# Design review: a nanobody against ribosome-binding factor A

The target was ribosome-binding factor A from the Parcubacteria group.

Target sequence: MSFRIKQINEQLRNDLAMLISEVAPFKDGLITITNVKTSPDLKNAKIYISVIPENHTGSALKVLRKNIKLLTSELRQKVHMKYIPRLSFHMDEKIKYMNEIDDVLRKIEKEDGRDNEENPSQDKKNG

Starting nanobody, numbered sequentially rather than by an antibody scheme: QVQLVESGGGLVQAGGSLRLSCAASGFTLSLDNVHWYRQAPGKEREWVAAIGFSGGRTHYADSVKGRFTISRDNAKNTVYLQMNSLKPEDTAVYYCNVPGLSVDTGLTDYWGQGTQVTVSA

Modelled complex:
């Protein structure tokens, strides 16, 4: 990831966190921007969020998506960014994904430790 | 360089109190939401509490509401979890977490090493 993209991602994270709290507040939970991924051509940025409580994530996404034009407009006016990529909001599933991996690993350990008679593993994929 | 260090864990009797600290170094907690999680042996990591950077709004899991209080002291670069009326089911390793931390390597999800809390009956 280029140094310029890193700077844009950090700027967007900081500026959007402030703007969400000011102009699109979500009363039913705490929204955290966990990652920002700006495309190499600088035209699009994906904004990843987590929400506490987690069961309010859908409502939080609806609020953010409903206000996306307002947030973009405020970003252009209040922060000194000459180039604003098109924003989209997405759920960050890192914690859910890690729990799913742990569950799979536990099942593999049980089967490996006893027998593999029904569904033997072919190979484990290494990244 | 960038670290989150939990402290204040220990052994305490049911009904007792502990105060956990999460000290940040290598960066300043100014635009960061901070969370506490806990994990008992053989169980999934469970969210406990969070404090926002703006307005200092706090949120708690139902299992700890009224007993735990999260607070932050930005001058000391530290977040606290005051745990009162402790129960044996609160026994766990407690972790502080700063999701989406903005550092020189980009946005990173940071976790401390954890501090053990053991509540005896």

Every structure and every effect on binding described here came from computation, not experiment.

## Round 1: V103P

V103, in the binder's CDR3, only grazed target E10. With proline in its place, the design ranked lower than the starting nanobody, which remained the incumbent. The variant could not be placed reliably on the target, so its contacts gave no explanation. Proline restricts the backbone and removes an amide hydrogen, which may have disturbed the loop's shape.

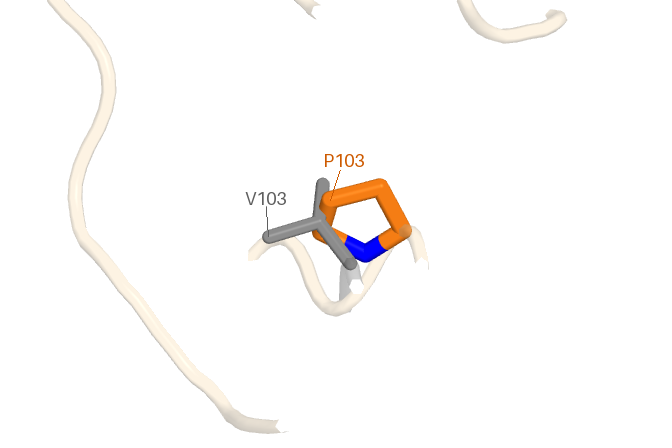
The V103P site, with the old side chain in gray and the new one in orange; target residues, blue in other close-ups, are too distant to be drawn. These views use one predicted model apiece and draw its polar contacts as dashes; the discussion ignores those that don't recur across predictions.

## Round 2: N33I

N33 in CDR1 rested against target L30 and hydrogen-bonded to target T32 and the backbone of target I31. Changing it to isoleucine was predicted to impair binding severely, and the edit was dropped. No dependable complex emerged. Isoleucine is close to asparagine in size, but its side chain cannot form hydrogen bonds, so it probably left polar groups on this target strand without a partner.

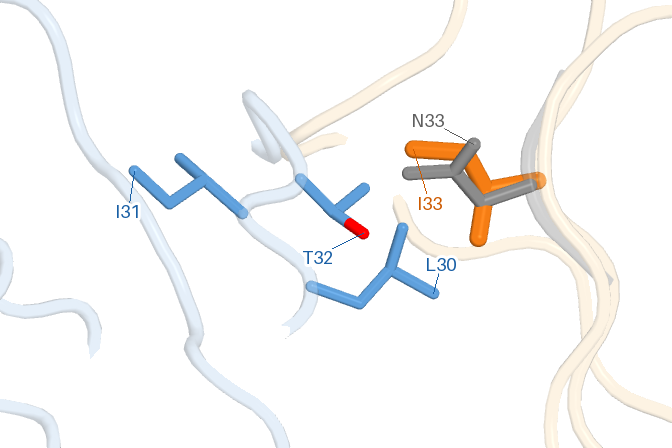
N33I overlaid on the incumbent's pose, with target L30, I31 and T32.

## Round 3: S102W

This edit put tryptophan in place of CDR3 residue S102, which had marginal contact with target E10. The predicted effect was strongly negative, and serine stayed. The variant's position on the target was uncertain. A large, rigid indole ring may have been more than the space beside the target helix could hold.

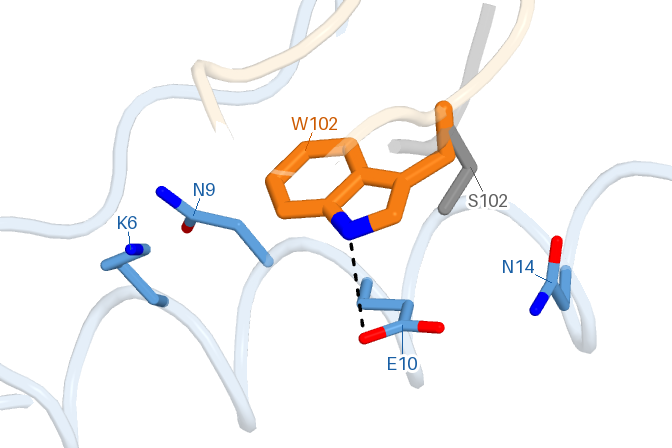
S102W with target K6, N9, E10 and N14.

## Round 4: T105D

T105 in CDR3 brushed target K6 and was changed to aspartate. The variant ranked far lower than the incumbent and was set aside. It had no trustworthy binding geometry. Although aspartate could in principle pair with target K6, the same helix also carries E10, and repulsion from that glutamate is one possible cause.

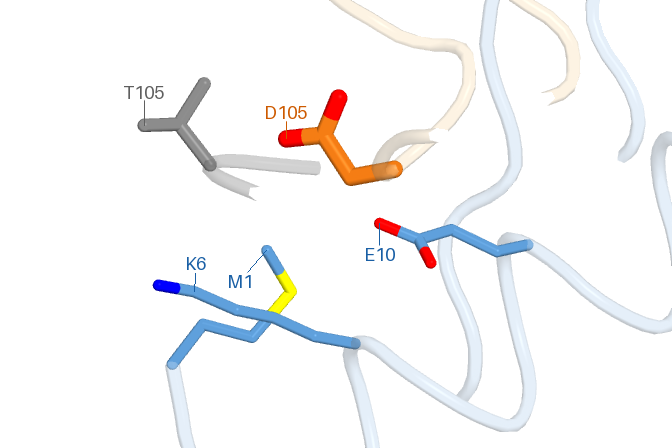
T105D superimposed on the incumbent's pose, with target M1, K6 and E10.

## Round 5: G100Y

G100 in CDR3 hydrogen-bonded through its backbone to target R13. Substituting tyrosine had a large negative predicted effect, so glycine was retained. The modelled complex was too uncertain to show new contacts. Where a backbone approaches the target this closely, there may be no room for a ring, and the loop may also have relied on glycine's flexibility.

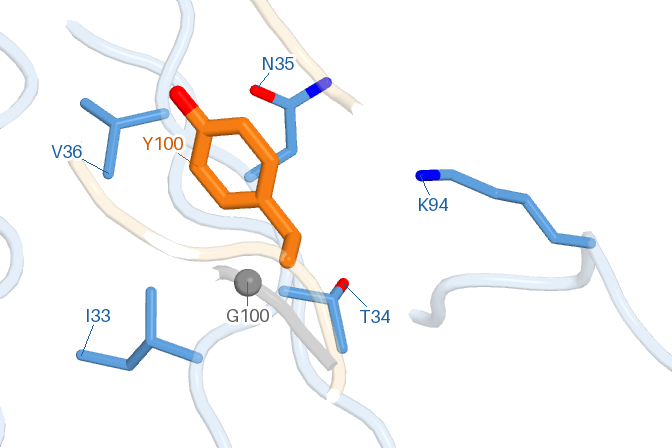
G100Y laid onto the incumbent's pose, with target I33, T34, N35, V36 and K94.

## Round 6: D109E

D109, late in CDR3, made only glancing contact with target K94. Glutamate, which keeps the charge and adds a methylene group, was predicted to impair binding and was not kept. No reliable placement was obtained, and the faint original contact did not explain why so conservative an edit mattered.

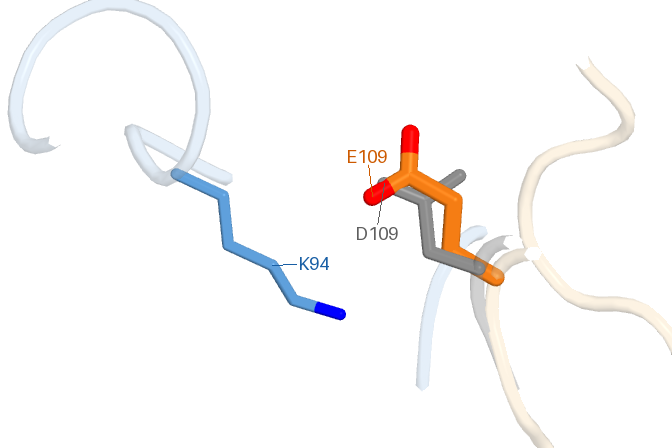
D109E overlaid on the incumbent's pose, with target K94.

## Round 7: A50S

A50 in CDR2 lay just within reach of target L30, and serine added a hydroxyl to this small side chain. The design ranked higher and became the incumbent.

S50 itself only skimmed target L30 and I52, and the clearer changes were elsewhere. Binder framework residue W47 gained packing against target P53, and binder R57 formed a hydrogen bond to the backbone of target G29. Binder E44 also no longer sat near the like-charged target D103. The benefit plausibly came from a small adjustment in how the nanobody was seated, more than from any direct contact of the serine.

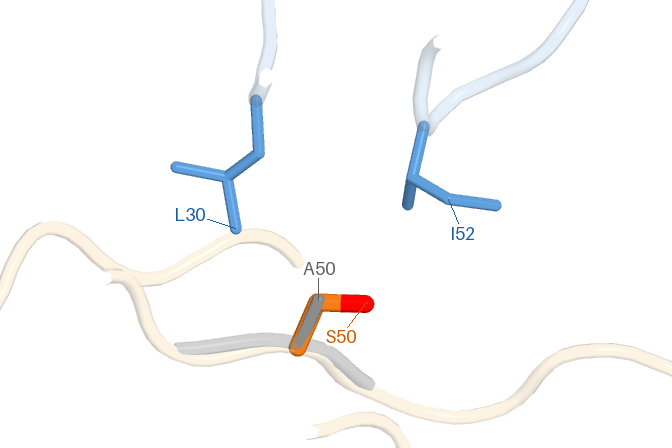
A50S with target L30 and I52, the previous binder laid onto the new pose.

## Round 8: L31D

L31 in CDR1 leaned on target N14 and M18, while its backbone hydrogen-bonded to target R13. Aspartate here ranked far lower than the A50S incumbent and was discarded. The variant lacked a well-defined bound arrangement. A carboxylate is costly to remove from water, and it probably suited the nonpolar surface of target M18 poorly.

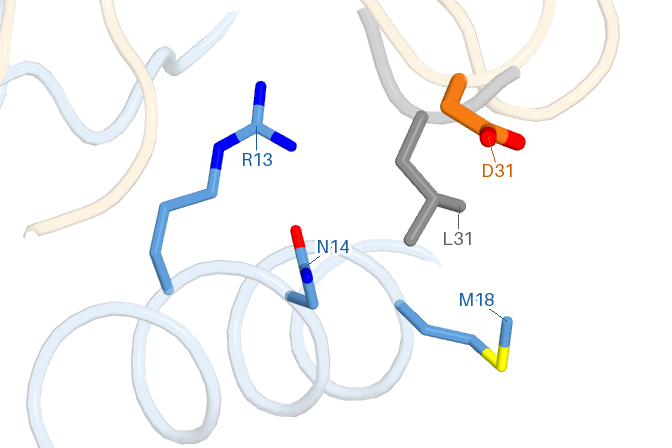
L31D superimposed on the incumbent's pose, with target R13, N14 and M18.

## Round 9: N33A

In the incumbent, binder N33 still hydrogen-bonded to target T32 and the backbone of target I31. Trimming it to alanine was predicted to impair binding greatly, and asparagine was kept. The variant could not be positioned with confidence. Since a small nonpolar residue had now fared badly alongside the bulkier isoleucine, lost hydrogen bonding was a likelier common cause than crowding.

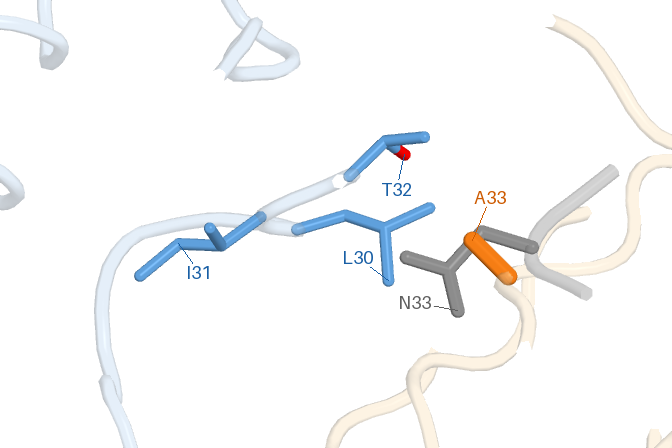
N33A with target L30, I31 and T32.

## Round 10: G52Y

G52 in CDR2, in slight contact with target L30, was replaced by tyrosine. The predicted effect was strongly negative, leaving the incumbent unchanged. No credible view of the new contacts resulted. Glycine may have allowed CDR2 to lie close against the target, in which case a ring would have forced the surfaces apart.

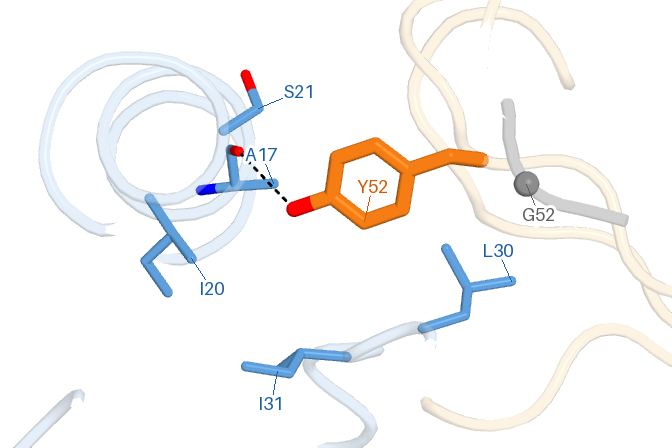
G52Y with target A17, I20, S21, L30 and I31.

## Round 11: S50T

Binder S50 lightly touched target L30 and I52, and threonine preserved its hydroxyl while adding a methyl group. The variant ranked far lower, so serine was carried forward. Its binding mode was unresolved. Alanine and serine had both been accommodated here, which suggested a tight site with little tolerance for a branched side chain.

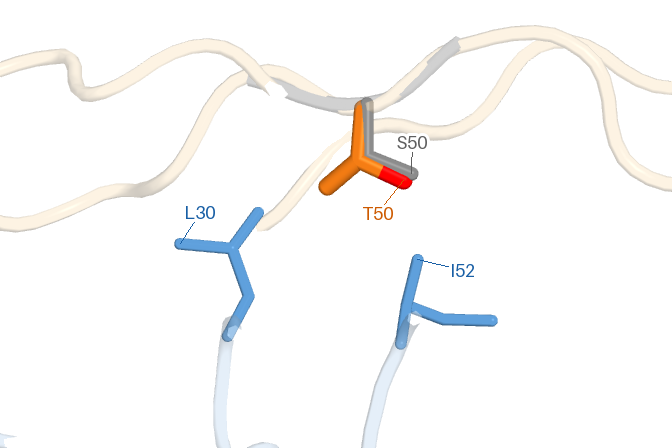
S50T laid onto the incumbent's pose, with target L30 and I52.

## Round 12: S102V

S102 in CDR3, now at the edge of contact with target E10 and N14, was changed to valine. This edit was predicted to improve binding and joined A50S in the incumbent.

V102 nestled against target E10 and R13, and the nanobody's pose shifted. Although glutamate and arginine have charged tips, their hydrocarbon stems offer a surface for a compact nonpolar group. Taken with S102W, the result suggested room for a modest increase in bulk but not for a large ring. The shift in pose may also have contributed.

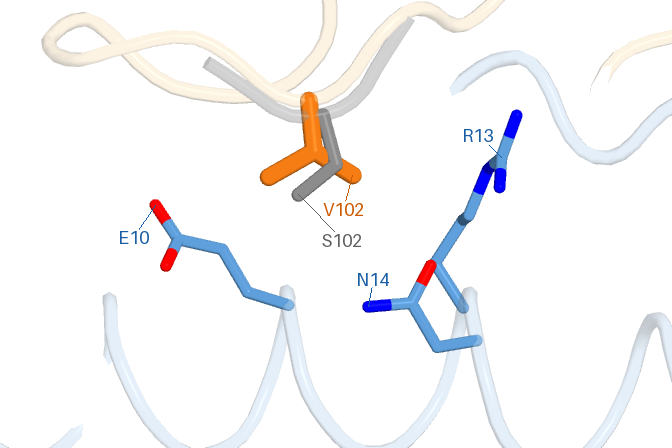
S102V with target E10, R13 and N14.

## Round 13: D32Y

D32 in CDR1 formed a salt bridge with target R13 and was replaced by tyrosine. The predicted effect was positive, and the incumbent now carried D32Y as well.

Y32 lay against target R13, while binder L31 lost its packing with target N14 and M18. An exposed salt bridge often yields little net energy, because both charges are already well hydrated when apart. An aromatic ring offers arginine a broad surface and possibly a cation–π interaction, which may have outweighed the contacts given up.

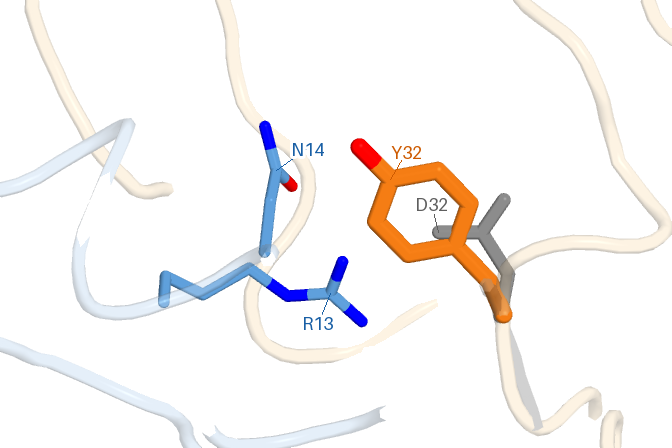
D32Y with target R13 and N14.

## Round 14: L107V

L107 in CDR3 spanned a target helix and strand, contacting E10 and R13 on the former and T34 and N35 on the latter. Shortened to valine, it produced a design that ranked far lower and was not adopted. V107 retained packing only against target R13. Valine is also nonpolar, so the likely problem was that it could not reach across to the strand.

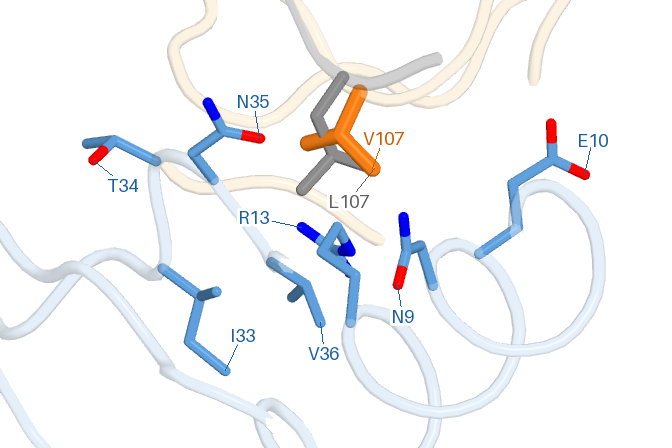
L107V with target N9, E10, R13 and I33 through V36.

## Round 15: N33S

Serine, a shorter polar residue, replaced binder N33, which had kept its hydrogen bonds to target T32 and the backbone of target I31. The edit was predicted to impair binding sharply, and the incumbent stood.

S33 still hydrogen-bonded to target T32, but the bond to the I31 backbone was gone, and binder H35 lost its packing against target I52. Together with the isoleucine and alanine variants, this pointed to a need for asparagine's length and amide group to engage the strand's backbone. Polarity alone did not appear to be enough.

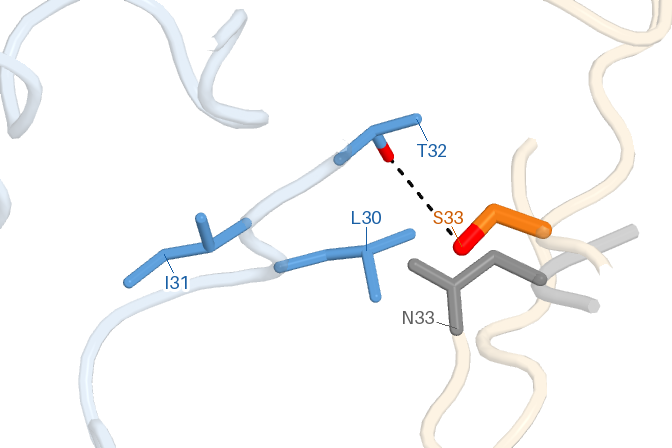
N33S with target L30, I31 and T32.

## Round 16: F53S

F53 in CDR2 covered A17, M18 and S21 on the target helix. Exchanging it for serine left predicted binding essentially unchanged, and the incumbent kept phenylalanine. S53 made no persistent contact with the target. The ring's packing apparently added little net benefit, although the contacts did not reveal why.

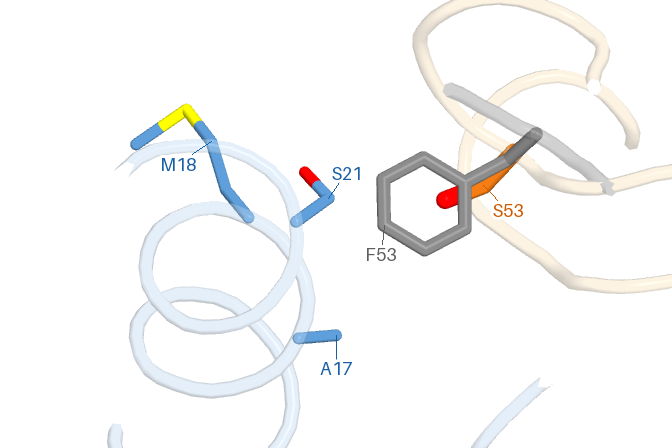
F53S with target A17, M18 and S21.

## Round 17: L107P

Binder L107, seated against target E10, R13, T34 and N35, was changed to proline. The predicted effect was strongly negative, and leucine stayed. P107 held no stable contact with the target. As with valine, lost reach was the likely cause, perhaps compounded by proline's constraint on the CDR3 backbone.

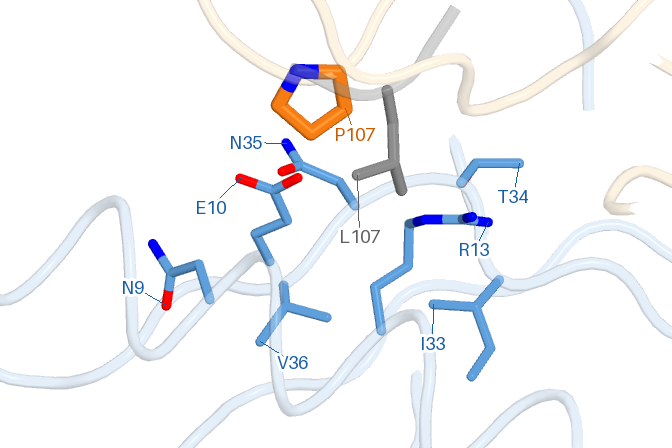
L107P with target N9, E10, R13 and I33 through V36.

## The final design: D32Y, A50S and S102V

The best design was the incumbent established in round 13. It ranked far higher than the starting nanobody, and its interface was predicted with confidence.

Final sequence: QVQLVESGGGLVQAGGSLRLSCAASGFTLSLYNVHWYRQAPGKEREWVASIGFSGGRTHYADSVKGRFTISRDNAKNTVYLQMNSLKPEDTAVYYCNVPGLVVDTGLTDYWGQGTQVTVSA

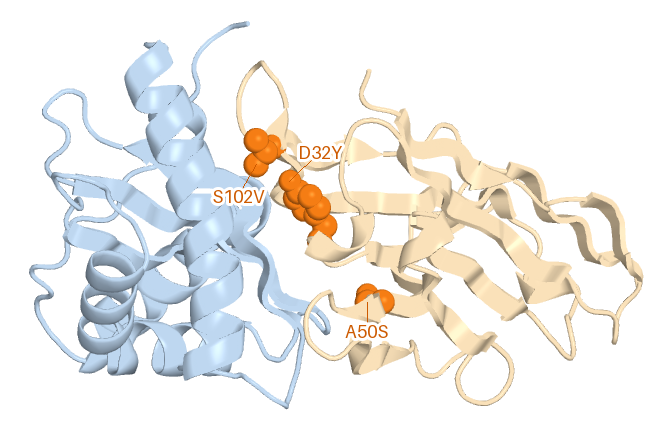
The final complex, with the target in pale blue, the binder in pale orange and the side chains changed by D32Y, A50S and S102V as orange spheres.

## What this target wants from a binder

The predictions favored precise hydrogen bonding to the target strand at I31 and T32. Binder N33 supplied it, with binder P99 also resting against target T32. Isoleucine, alanine and serine at position 33 all ranked far lower, making asparagine the residue to preserve.

Around target E10 and R13, the predictions favored well-fitted packing despite the charged surface. That meant an aromatic ring at binder position 32, a compact nonpolar side chain at 102, and leucine at 107 to reach from the helix to target T34 and N35. Backbone hydrogen bonds from binder L31 to target R13 and from binder D104 to target K6 completed this side of the final model.

Near target L30 and I52, small residues were preferred, with serine at binder position 50 and glycine at 52. Around them, binder H35 and W47 met target I52, W47 also reached target P53, and binder H59 lay against target G29 and L30. Binder R57 ended up hydrogen-bonded to the backbone of target F26 and K27. These surrounding residues were never edited, so their individual importance remained untested. Binder F53 looked well packed yet could be replaced by serine at little predicted cost.

The predictions disfavored large rings at binder positions 52, 100 and 102, threonine at 50, aspartate at 31 or 105, and valine or proline at 107. Proline at 103 and glutamate at 109 carried smaller but clear penalties. Many of these variants gave no reliable structure, so their low rankings are firmer guidance than the explanations offered for them.